The target is a PaaI family thioesterase from Bacillaceae.

Target sequence: MGYSKKELLEKYTTFIQNATGEELEVLEHMLHGWEGKRTNQYGSYIGSWLQADRQWVDDQTYEVIIPLNKTFENPLEIVHGGVTATLLDTAMGGLANESAPDGHASVTMEMKINYLKPGKGSFLRSESIMLSKSRRTIVTEGKVYNDKDILIAHATATFYIIPIS

Starting nanobody, numbered sequentially along the chain: QVQLVESGGGLVQAGGSLRLSCAASGRTDSIAGMGWFRQAPGKERDIVAAINAETDVTYYADSVKGRFTISRDNAKNTVYLQMNSLKPEDTAVYYCNASVERKGGITVINSWGQGTQVTVSS

Folding the sequences together gives this model.
């Protein structure tokens, strides 16, 4: 299904005119992410939704930070476990991609997550390290902290190495 | 790796202008986007302006639209922020950011500069 530009503008106008404060906050988050995608601050639409900041903090540790917002919350107003899983897959997967040989990348084979505490605060920060690298697989460990450095989740994952070009 | 070095900050009177520069070095051919962020004391780091390195499409925060202009010099791998009509609330540390593509665009990694102070006095 595809709305024309005019039809979409009309739909958004009506939505905004009747919107609650919470709905406007959600829309603002999404629009900010889409503008970031447009300017290549984010490489994908899932990345623009997360608003992920990704970097190496030392030779071994890959970090991904996401600001928290209402689109990440479950009905209890804590971070949905699926969002924490997406952060962990993004972080461990990014590390695995960087660790793969030139001309190769990695895909997730499995991931196991222990959810230790509720995700709350202004952001979540993940740290990932490589545990093992073989010819065809990379095994990683990931940890997620809240903005008070409380460990809220721990994971391991295995990635399969694939050619990309 | 991409290293970013900001320059051009300083003390300026309200209504004045400054031009910030951010020079990128290293593997600059992999830069997909660049931007300026700022952090005032006690606040989170907020986006100010950004530019798509492939299309030159720009973004500006509402608080700076019409006053600030982001631009690039591709030959020098440098991004600029022209800041006009400065206000005391523009006082912050300004950080340059680059979004660096890896593995043919499958992964994006951020690179940050160390920041340059801008102080706007009344």
């Amino acid at each position: 299904m595809g709305y024309s530009k005019k039809e979409l503008l009309e739909k958004y106008t009506t939505f905004i005119q009747n919107a609650t404060g919470e709905e406007l906050e959600v829309l603002e988050h999404m629009l900010h992410g889409w503008e970031g995608k447009r300017t290549n601050q984010y490489g994908s639409y899932i990345g623009s939704w997360l608003q992920a900041d990704r970097q190496w903090v030392d030779d071994q540790t890959y970090e991904v930070i996401i600001p928290l917002n209402k689109t990440f919350e479950n009905p209890l107003e804590i971070v949905h476990g699926g969002v924490t899983a997406t952060l962990l897959d993004t972080a461990m997967g990014g590390l695995a991609n960087e660790s793969a040989p030139d001309g190769h990348a990695s895909v997730t084979m499995e991931m196991k997550i222990n959810y230790l505490k509720p995700g709350k605060g202004s952001f979540l920060r993940s740290e990932s390290i490589m545990l093992s690298k073989s010819r065809r697989t990379i095994v990683t460990e990931g940890k997620v902290y809240n903005d008070k450095d409380i460990l809220i989740a721990h994971a391991t994952a295995t990635f399969y190495i694939i050619p990309i070009s | 790796q991409v290293q970013l070095v900001e320059s051009g900050g300083g003390l300026v009177q309200a209504g004045g202008s400054l031009r910030l520069s951010c020079a990128a070095s290293g593997r600059t051919d992999s830069i997909a986007g660049m931007g300026w962020f700022r952090q005032a004391p006690g606040k989170e780091r907020d986006i100010v302006a950004a530019i798509n390195a492939e299309t030159d499409v720009t973004y500006y925060a509402d608080s700076v639209k019409g006053r600030f202009t982001i631009s690039r010099d591709n030959a020098k791998n440098t991004v600029y922020l022209q800041m006009n009509s400065l206000k005391p609330e523009d006082t912050a540390v300004y950080y340059c950011n680059a979004s660096v593509e890896r593995k043919g665009g499958i992964t994006v990694i951020n690179s940050w500069g160390q920041g340059t102070q801008v102080t706007v006095s009344s």

All structures and binding outcomes here are computed predictions, not measurements.

## Step 1: Y59R

Q: Binder Y59, in CDR2, rests against the target's helical E35. Any binding penalty from Y59R?

A: None is predicted, and no bonus either. Arginine keeps that contact and hydrogen-bonds to target T39 and Q41, but binder A50 and N110 each lose some packing, perhaps offsetting the gain. The starting design remains the current lead.

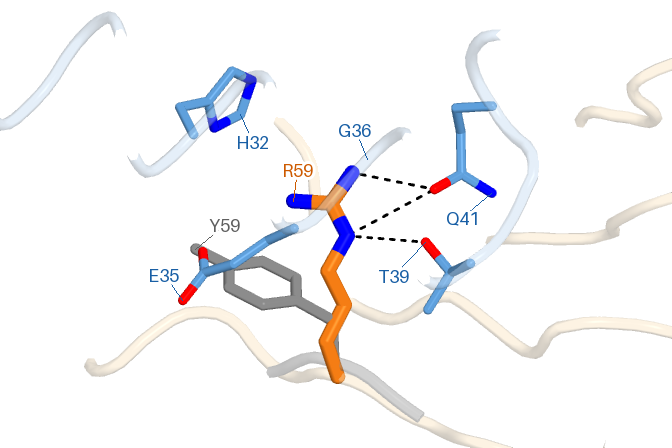
Y59R near target E35, T39 and Q41, with the old side chain gray, the new one orange and target residues blue. Here and below, any dashes link polar atoms that lie close in one sampled model; only those that persist from model to model count as bonds in the text.

## Step 2: V108I

Q: Binder V108, in CDR3, only grazes target G43 and R54. What does V108I do to binding?

A: Nothing notable; predicted binding holds steady. Isoleucine settles against G43, apparently too small a gain to matter, and is not kept.

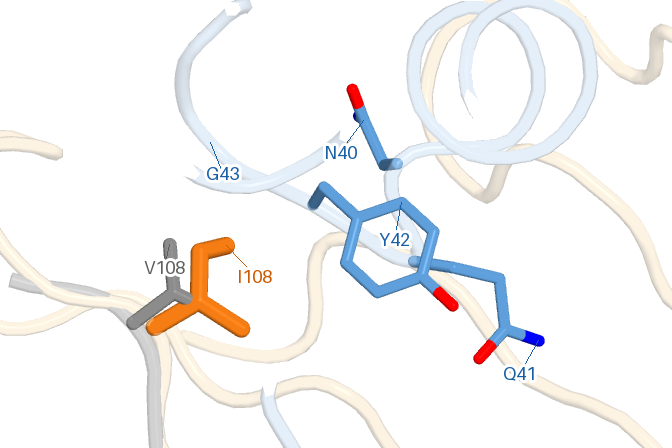
V108I beside the target loop from N40 to G43.

## Step 3: N110K

Q: Binder N110, in CDR3, touches target D53 and hydrogen-bonds to the backbone of target R54. Is N110K worth synthesizing for tighter binding?

A: Likely yes; predicted binding improves. Lysine keeps the backbone pairing with R54, forms a salt bridge with D53 and hydrogen-bonds to target Q41. Binder F37 and N97 also engage Q41, while binder W112 lets go of D53. A long, positive side chain probably suits this spot because it reaches both the acid and the amide. This variant becomes the current lead.

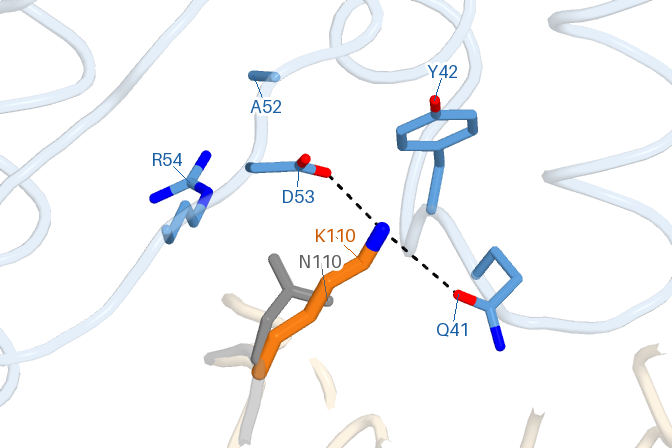
N110K among target Q41, D53 and R54.

## Step 4: N97K and V108S

Q: Binder N97, in CDR3, hydrogen-bonds to target Q41, and binder V108 now leans on target G43. I'm deciding whether to order N97K with V108S. Does it bind better or worse than the current lead?

A: Neither; it is predicted to be about the same. The pose shifts, lysine hardly reaches Q41, and serine hydrogen-bonds to target D53 and pairs its backbone with target R54. Gains may balance losses, and neither mutation is kept.

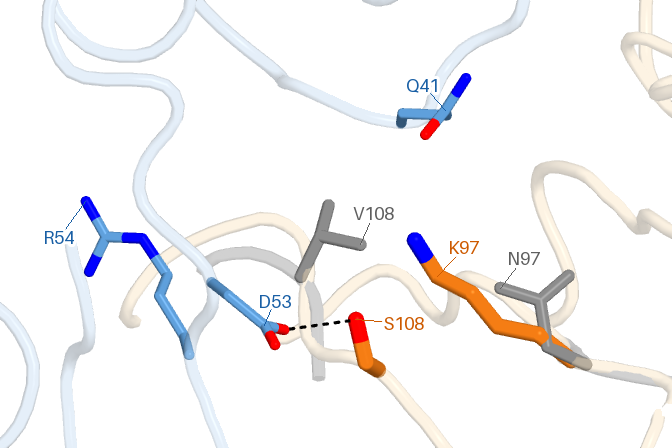
V108S and N97K near target Q41, D53 and R54, with the old binder overlaid on the new pose.

## Step 5: N97Y

Q: Is N97Y, which replaces the binder amide bonded to target Q41, worse at binding than the current lead?

A: Yes, it is predicted to be worse. Tyrosine touches Q41 without the hydrogen bond, and binder T107 leaves target R54. Bulk seems a poor substitute for the polar link, so asparagine stays.

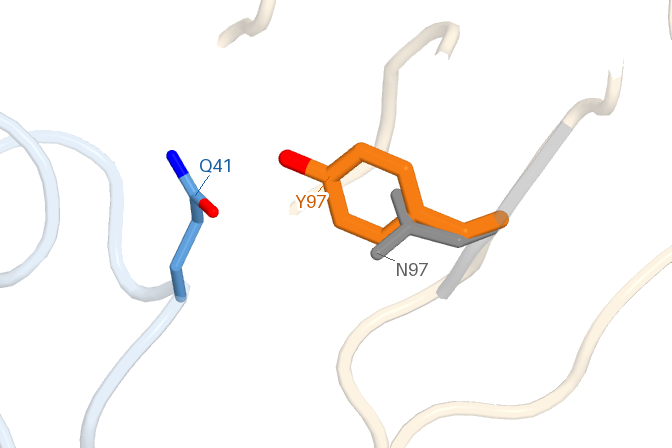
N97Y next to target Q41.

## Step 6: N52Y and R102Y

Q: Binder N52, in CDR2, touches target T39 and hydrogen-bonds to target N40 and the R38 backbone. Binder R102, in CDR3, forms a salt bridge with target E98. Any binding penalty from N52Y with R102Y?

A: Yes, a large predicted penalty, and the pair is dropped. The variant cannot be placed reliably on the target. A ring may crowd the snug site at 52, but neither mutation can be blamed alone.

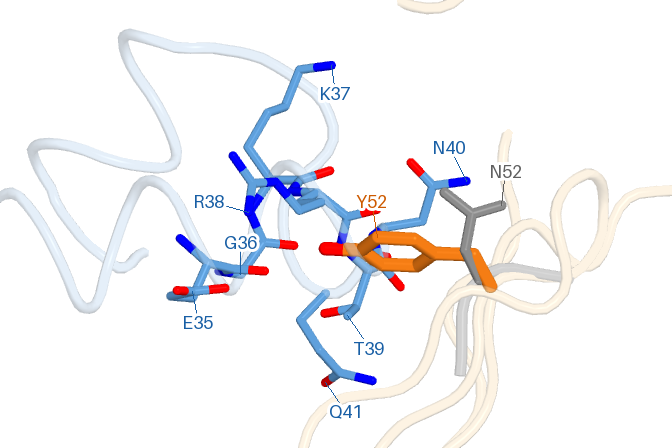
N52Y overlaid on the earlier design's pose, near target R38, T39 and N40.

## Step 7: I51P

Q: Binder I51, in CDR2, only brushes target T39. What does I51P do to binding?

A: It sharply weakens predicted binding, leaving no dependable pose, and is discarded. Lost contacts hardly explain this. Proline lacks a backbone NH and may distort the strand carrying binder A50 and N52.

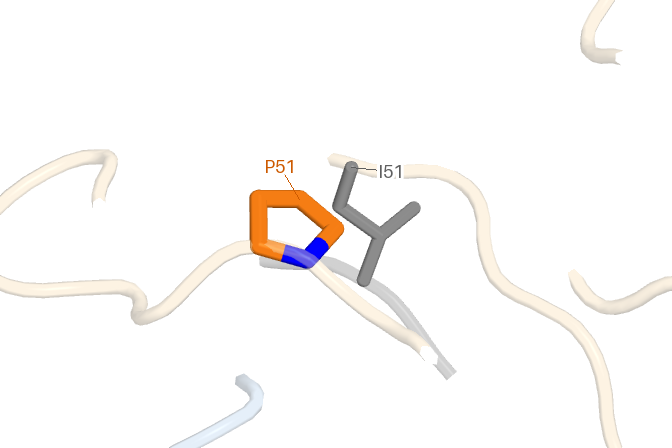
I51P, with no target residue close enough to be drawn.

## Step 8: A50H and N97L

Q: Binder A50, in CDR2, nestles against target T39 and Q41, and binder N97 bonds to Q41. Is A50H with N97L worth synthesizing for tighter binding?

A: No, it is predicted to bind worse, so the current lead stands. Histidine hydrogen-bonds to target N40 and the T39 backbone, but binder A32 and N52 lose their bonds to target N40 and R38, respectively. Leucine scarcely meets Q41. Either mutation could be responsible.

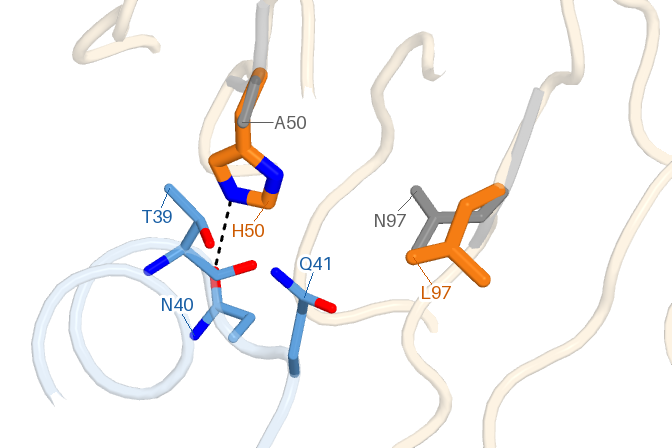
A50H and N97L near target T39, N40 and Q41, with the old binder overlaid on the new pose.

## Step 9: N97M and I109S

Q: Binder N97 bonds to target Q41, and binder I109, in CDR3, lies against target E98. Should I expect N97M with I109S to bind better or worse than the current lead?

A: Worse; predicted binding drops, and neither is kept. Methionine only skims Q41, serine falls short of E98, and binder F37 and K110 lose links to Q41. Both polar bonding and packing suffer, and either could explain the drop.

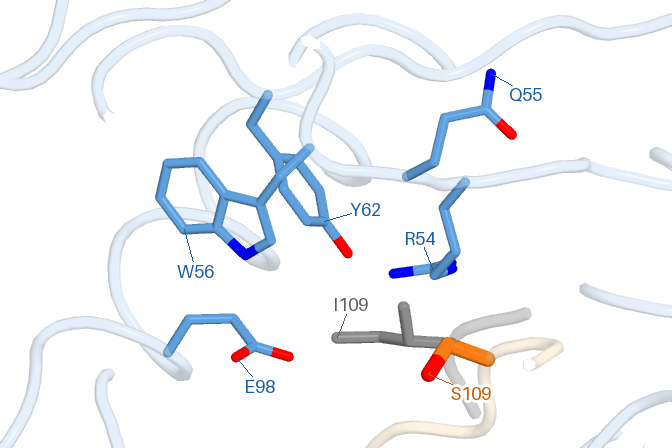
I109S near target R54, Y62 and E98.

## Step 10: R102N

Q: Binder R102 pairs with the charge of target E98. Is R102N worse at binding than the current lead?

A: Yes, far worse in the prediction, and it is set aside. Asparagine still touches E98 but forms no salt bridge, and binder K103 loses target I164. These changes alone do not establish why the drop is so large.

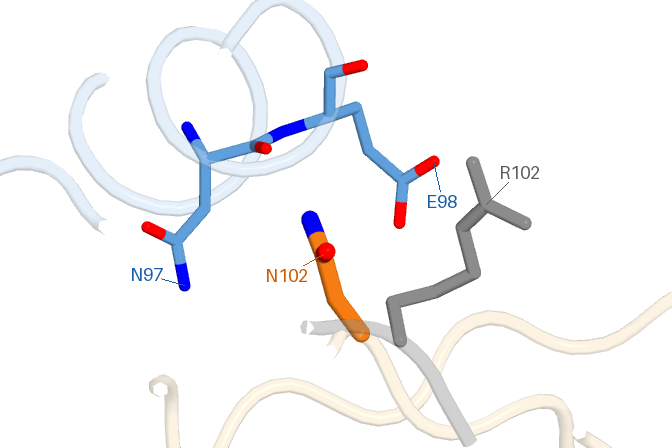
R102N beside target N97 and E98.

## Step 11: K103H and I106P

Q: In CDR3, binder K103 hydrogen-bonds to the backbone of target N97, A100, P101 and H104, while binder I106 grazes target N97, A105 and I164. Any binding penalty from K103H with I106P?

A: Yes, a severe one is predicted, with no trustworthy pose, so both are dropped. Histidine probably cannot mimic lysine's reach into a cluster of backbone carbonyls, though proline could also bend the loop unfavorably.

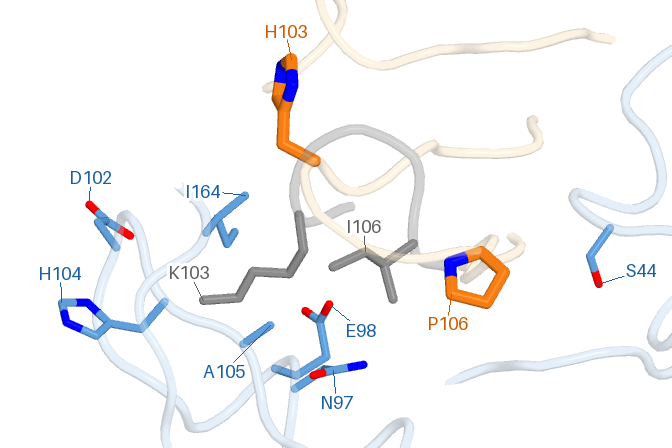
K103H and I106P overlaid on the earlier design's pose, near target N97, H104 and I164.

## Step 12: A50G and I109R

Q: Binder A50 contacts target T39 and Q41, and binder I109 contacts target E98. What does A50G with I109R do to binding?

A: Predicted binding falls steeply, no convincing pose emerges, and the current lead stands. Glycine removes a packing methyl group, and arginine may be repelled by nearby target R54, but their effects cannot be separated.

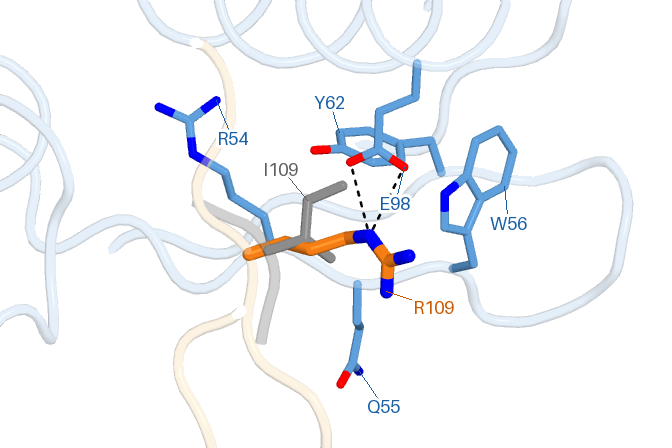
I109R near target R54, Y62 and E98.

## Step 13: V57E and V108I

Q: Binder V57, in CDR2, touches target R38, and binder V108 touches target G43. Is V57E with V108I worth synthesizing for tighter binding?

A: Probably not; predicted binding looks unchanged. Glutamate meets R38 without forming a salt bridge, and isoleucine sits only loosely by the G43 loop. Both positions seem tolerant, and both valines stay.

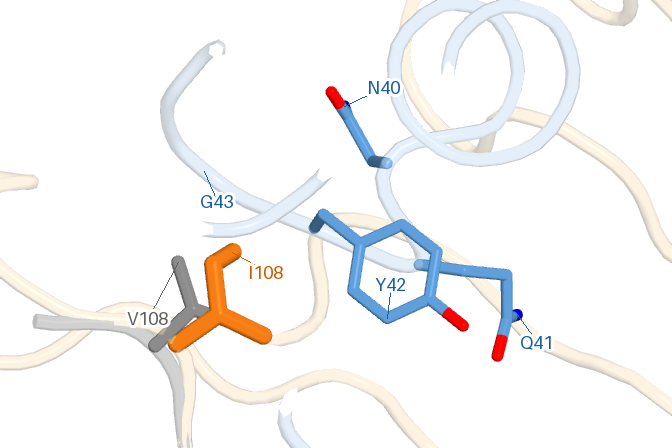
V108I alongside target N40, Q41, Y42 and G43.

## Step 14: Y59F

Q: Binder Y59 rests on target E35. If I order Y59F, will it bind better or worse than the current lead?

A: Neither, according to the prediction. Phenylalanine keeps the E35 contact, suggesting that the hydroxyl contributes little. The mutation is not adopted.

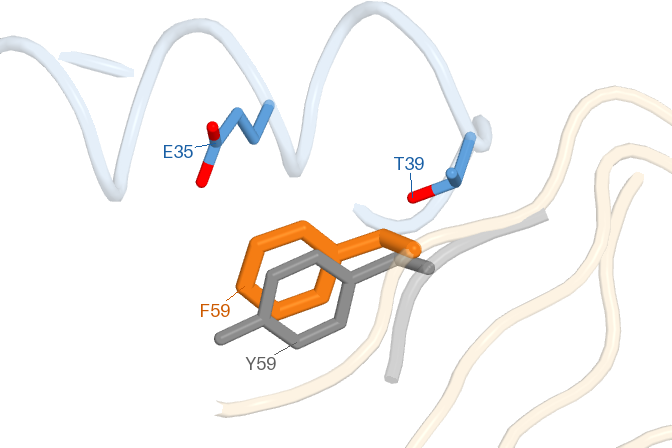
Y59F near target E35 and T39.

## Step 15: A32V and T107Y

Q: Binder A32, in CDR1, touches target N40 and bonds to it through the backbone. Binder T107, in CDR3, touches target R54. Is A32V with T107Y worse at binding than the current lead?

A: No, it is predicted to be better, and it becomes the current lead. Valine preserves alanine's contacts, and binder E54 gains a hydrogen bond to N40. Tyrosine spans target R54, N97 and E98, hydrogen-bonding to E98. Its ring and hydroxyl plausibly link strand and helix, although neither mutation is tested alone.

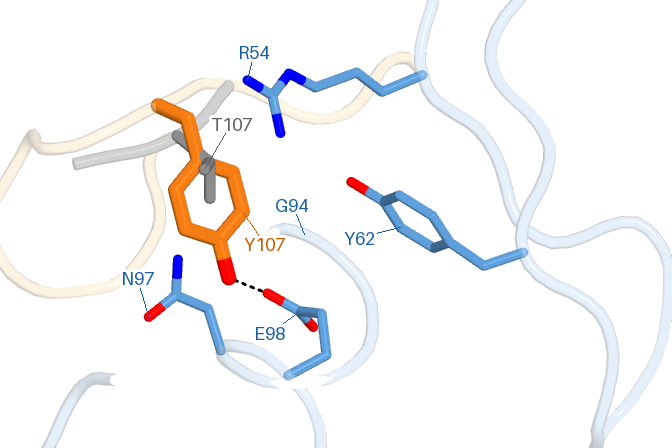
T107Y among target R54, N97 and E98.

## Step 16: R102G

Q: Binder R102 still forms its salt bridge with target E98. Any binding penalty from R102G?

A: None; the prediction shows a bonus, making this the current lead. Glycine has little contact with E98, but binder K103 gains backbone hydrogen bonds to target N97 and E98, and binder Y107 bonds to target N97. Glycine's flexibility may let the loop settle in a way asparagine does not in step 10. The salt bridge appears dispensable, at least with V32 and Y107 present.

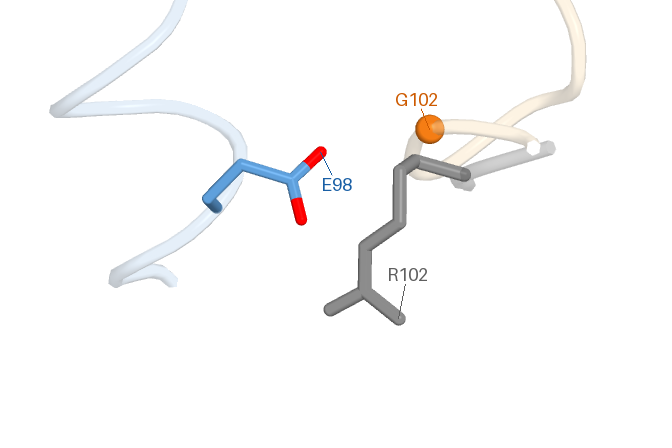
R102G beside target E98.

## Step 17: Y59R

Q: Binder Y59 still lies against target E35. What does Y59R do to binding in the current lead?

A: It weakens predicted binding and is not kept. Arginine forms a salt bridge with E35 and hydrogen-bonds to target H32 and Q41, yet binder F37, A50 and N97 all lose their hold on Q41. That disruption is broader than in step 1, which may explain why the same mutation now carries a cost.

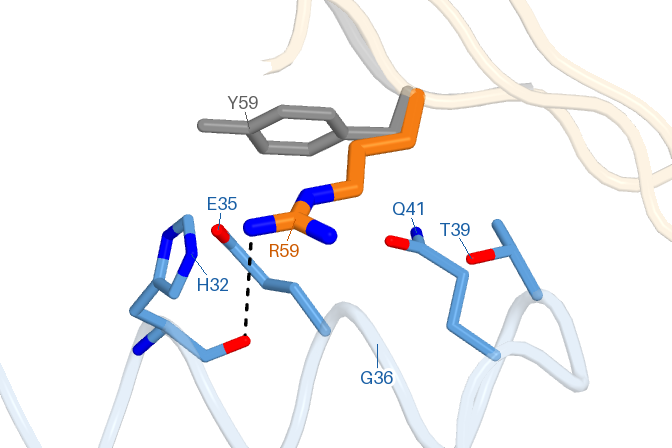
Y59R among target H32, E35, T39 and Q41.

## Step 18: Y59V

Q: Y59V replaces the binder ring lying on target E35 with a small branched side chain. Is it worth synthesizing for tighter binding?

A: Probably not; predicted binding is comparable. Valine touches target E35 and T39, so a ring seems unnecessary here. The current lead keeps tyrosine.

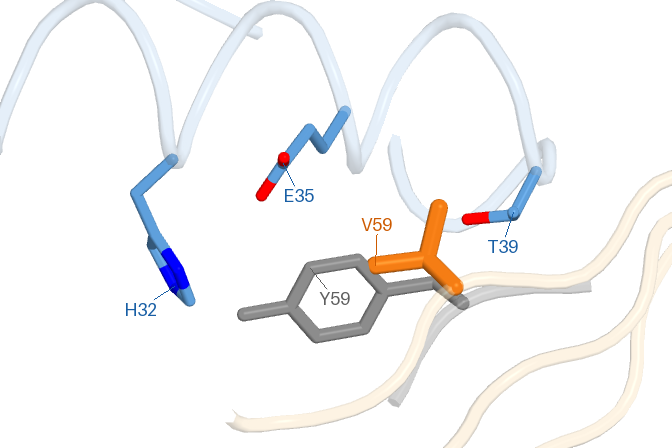
Y59V near target H32, E35 and T39.

## What this target wants

The best design comes from step 16 and carries A32V, R102G, T107Y and N110K. It is predicted to bind far better than the start, with a confidently modelled interface.

Final sequence: QVQLVESGGGLVQAGGSLRLSCAASGRTDSIVGMGWFRQAPGKERDIVAAINAETDVTYYADSVKGRFTISRDNAKNTVYLQMNSLKPEDTAVYYCNASVEGKGGIYVIKSWGQGTQVTVSS

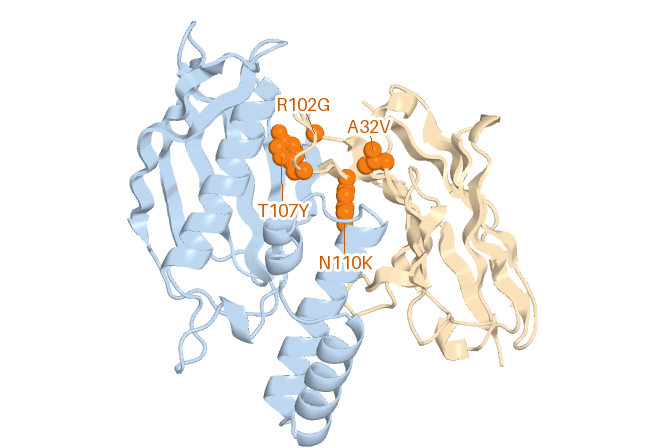
The final complex, with the target pale blue, the binder pale orange and side chains that differ from the start as orange spheres.

Around target R38 to Q41, the predictions favor compact binder residues that pack closely or hydrogen-bond: V32, A50, N52 and N97, supported by F37, E54 and S99. At target D53 and Q41, they favor a long, positive side chain, binder K110.

Near target N97 and E98, they favor binder K103 reaching the backbone carbonyls, a hydrogen-bonding aromatic at 107 and hydrophobic I109, though these preferences rest on contacts and paired mutations. With Y107 in place, flexible glycine is preferred over arginine at 102.

Binder positions 57, 59 and 108 tolerate some change without predicted gain. The predictions argue against proline at 51, asparagine at 102, large nonpolar or aromatic residues at 97, and new contacts that displace existing ones around target N40 and Q41, as arginine at 59 can.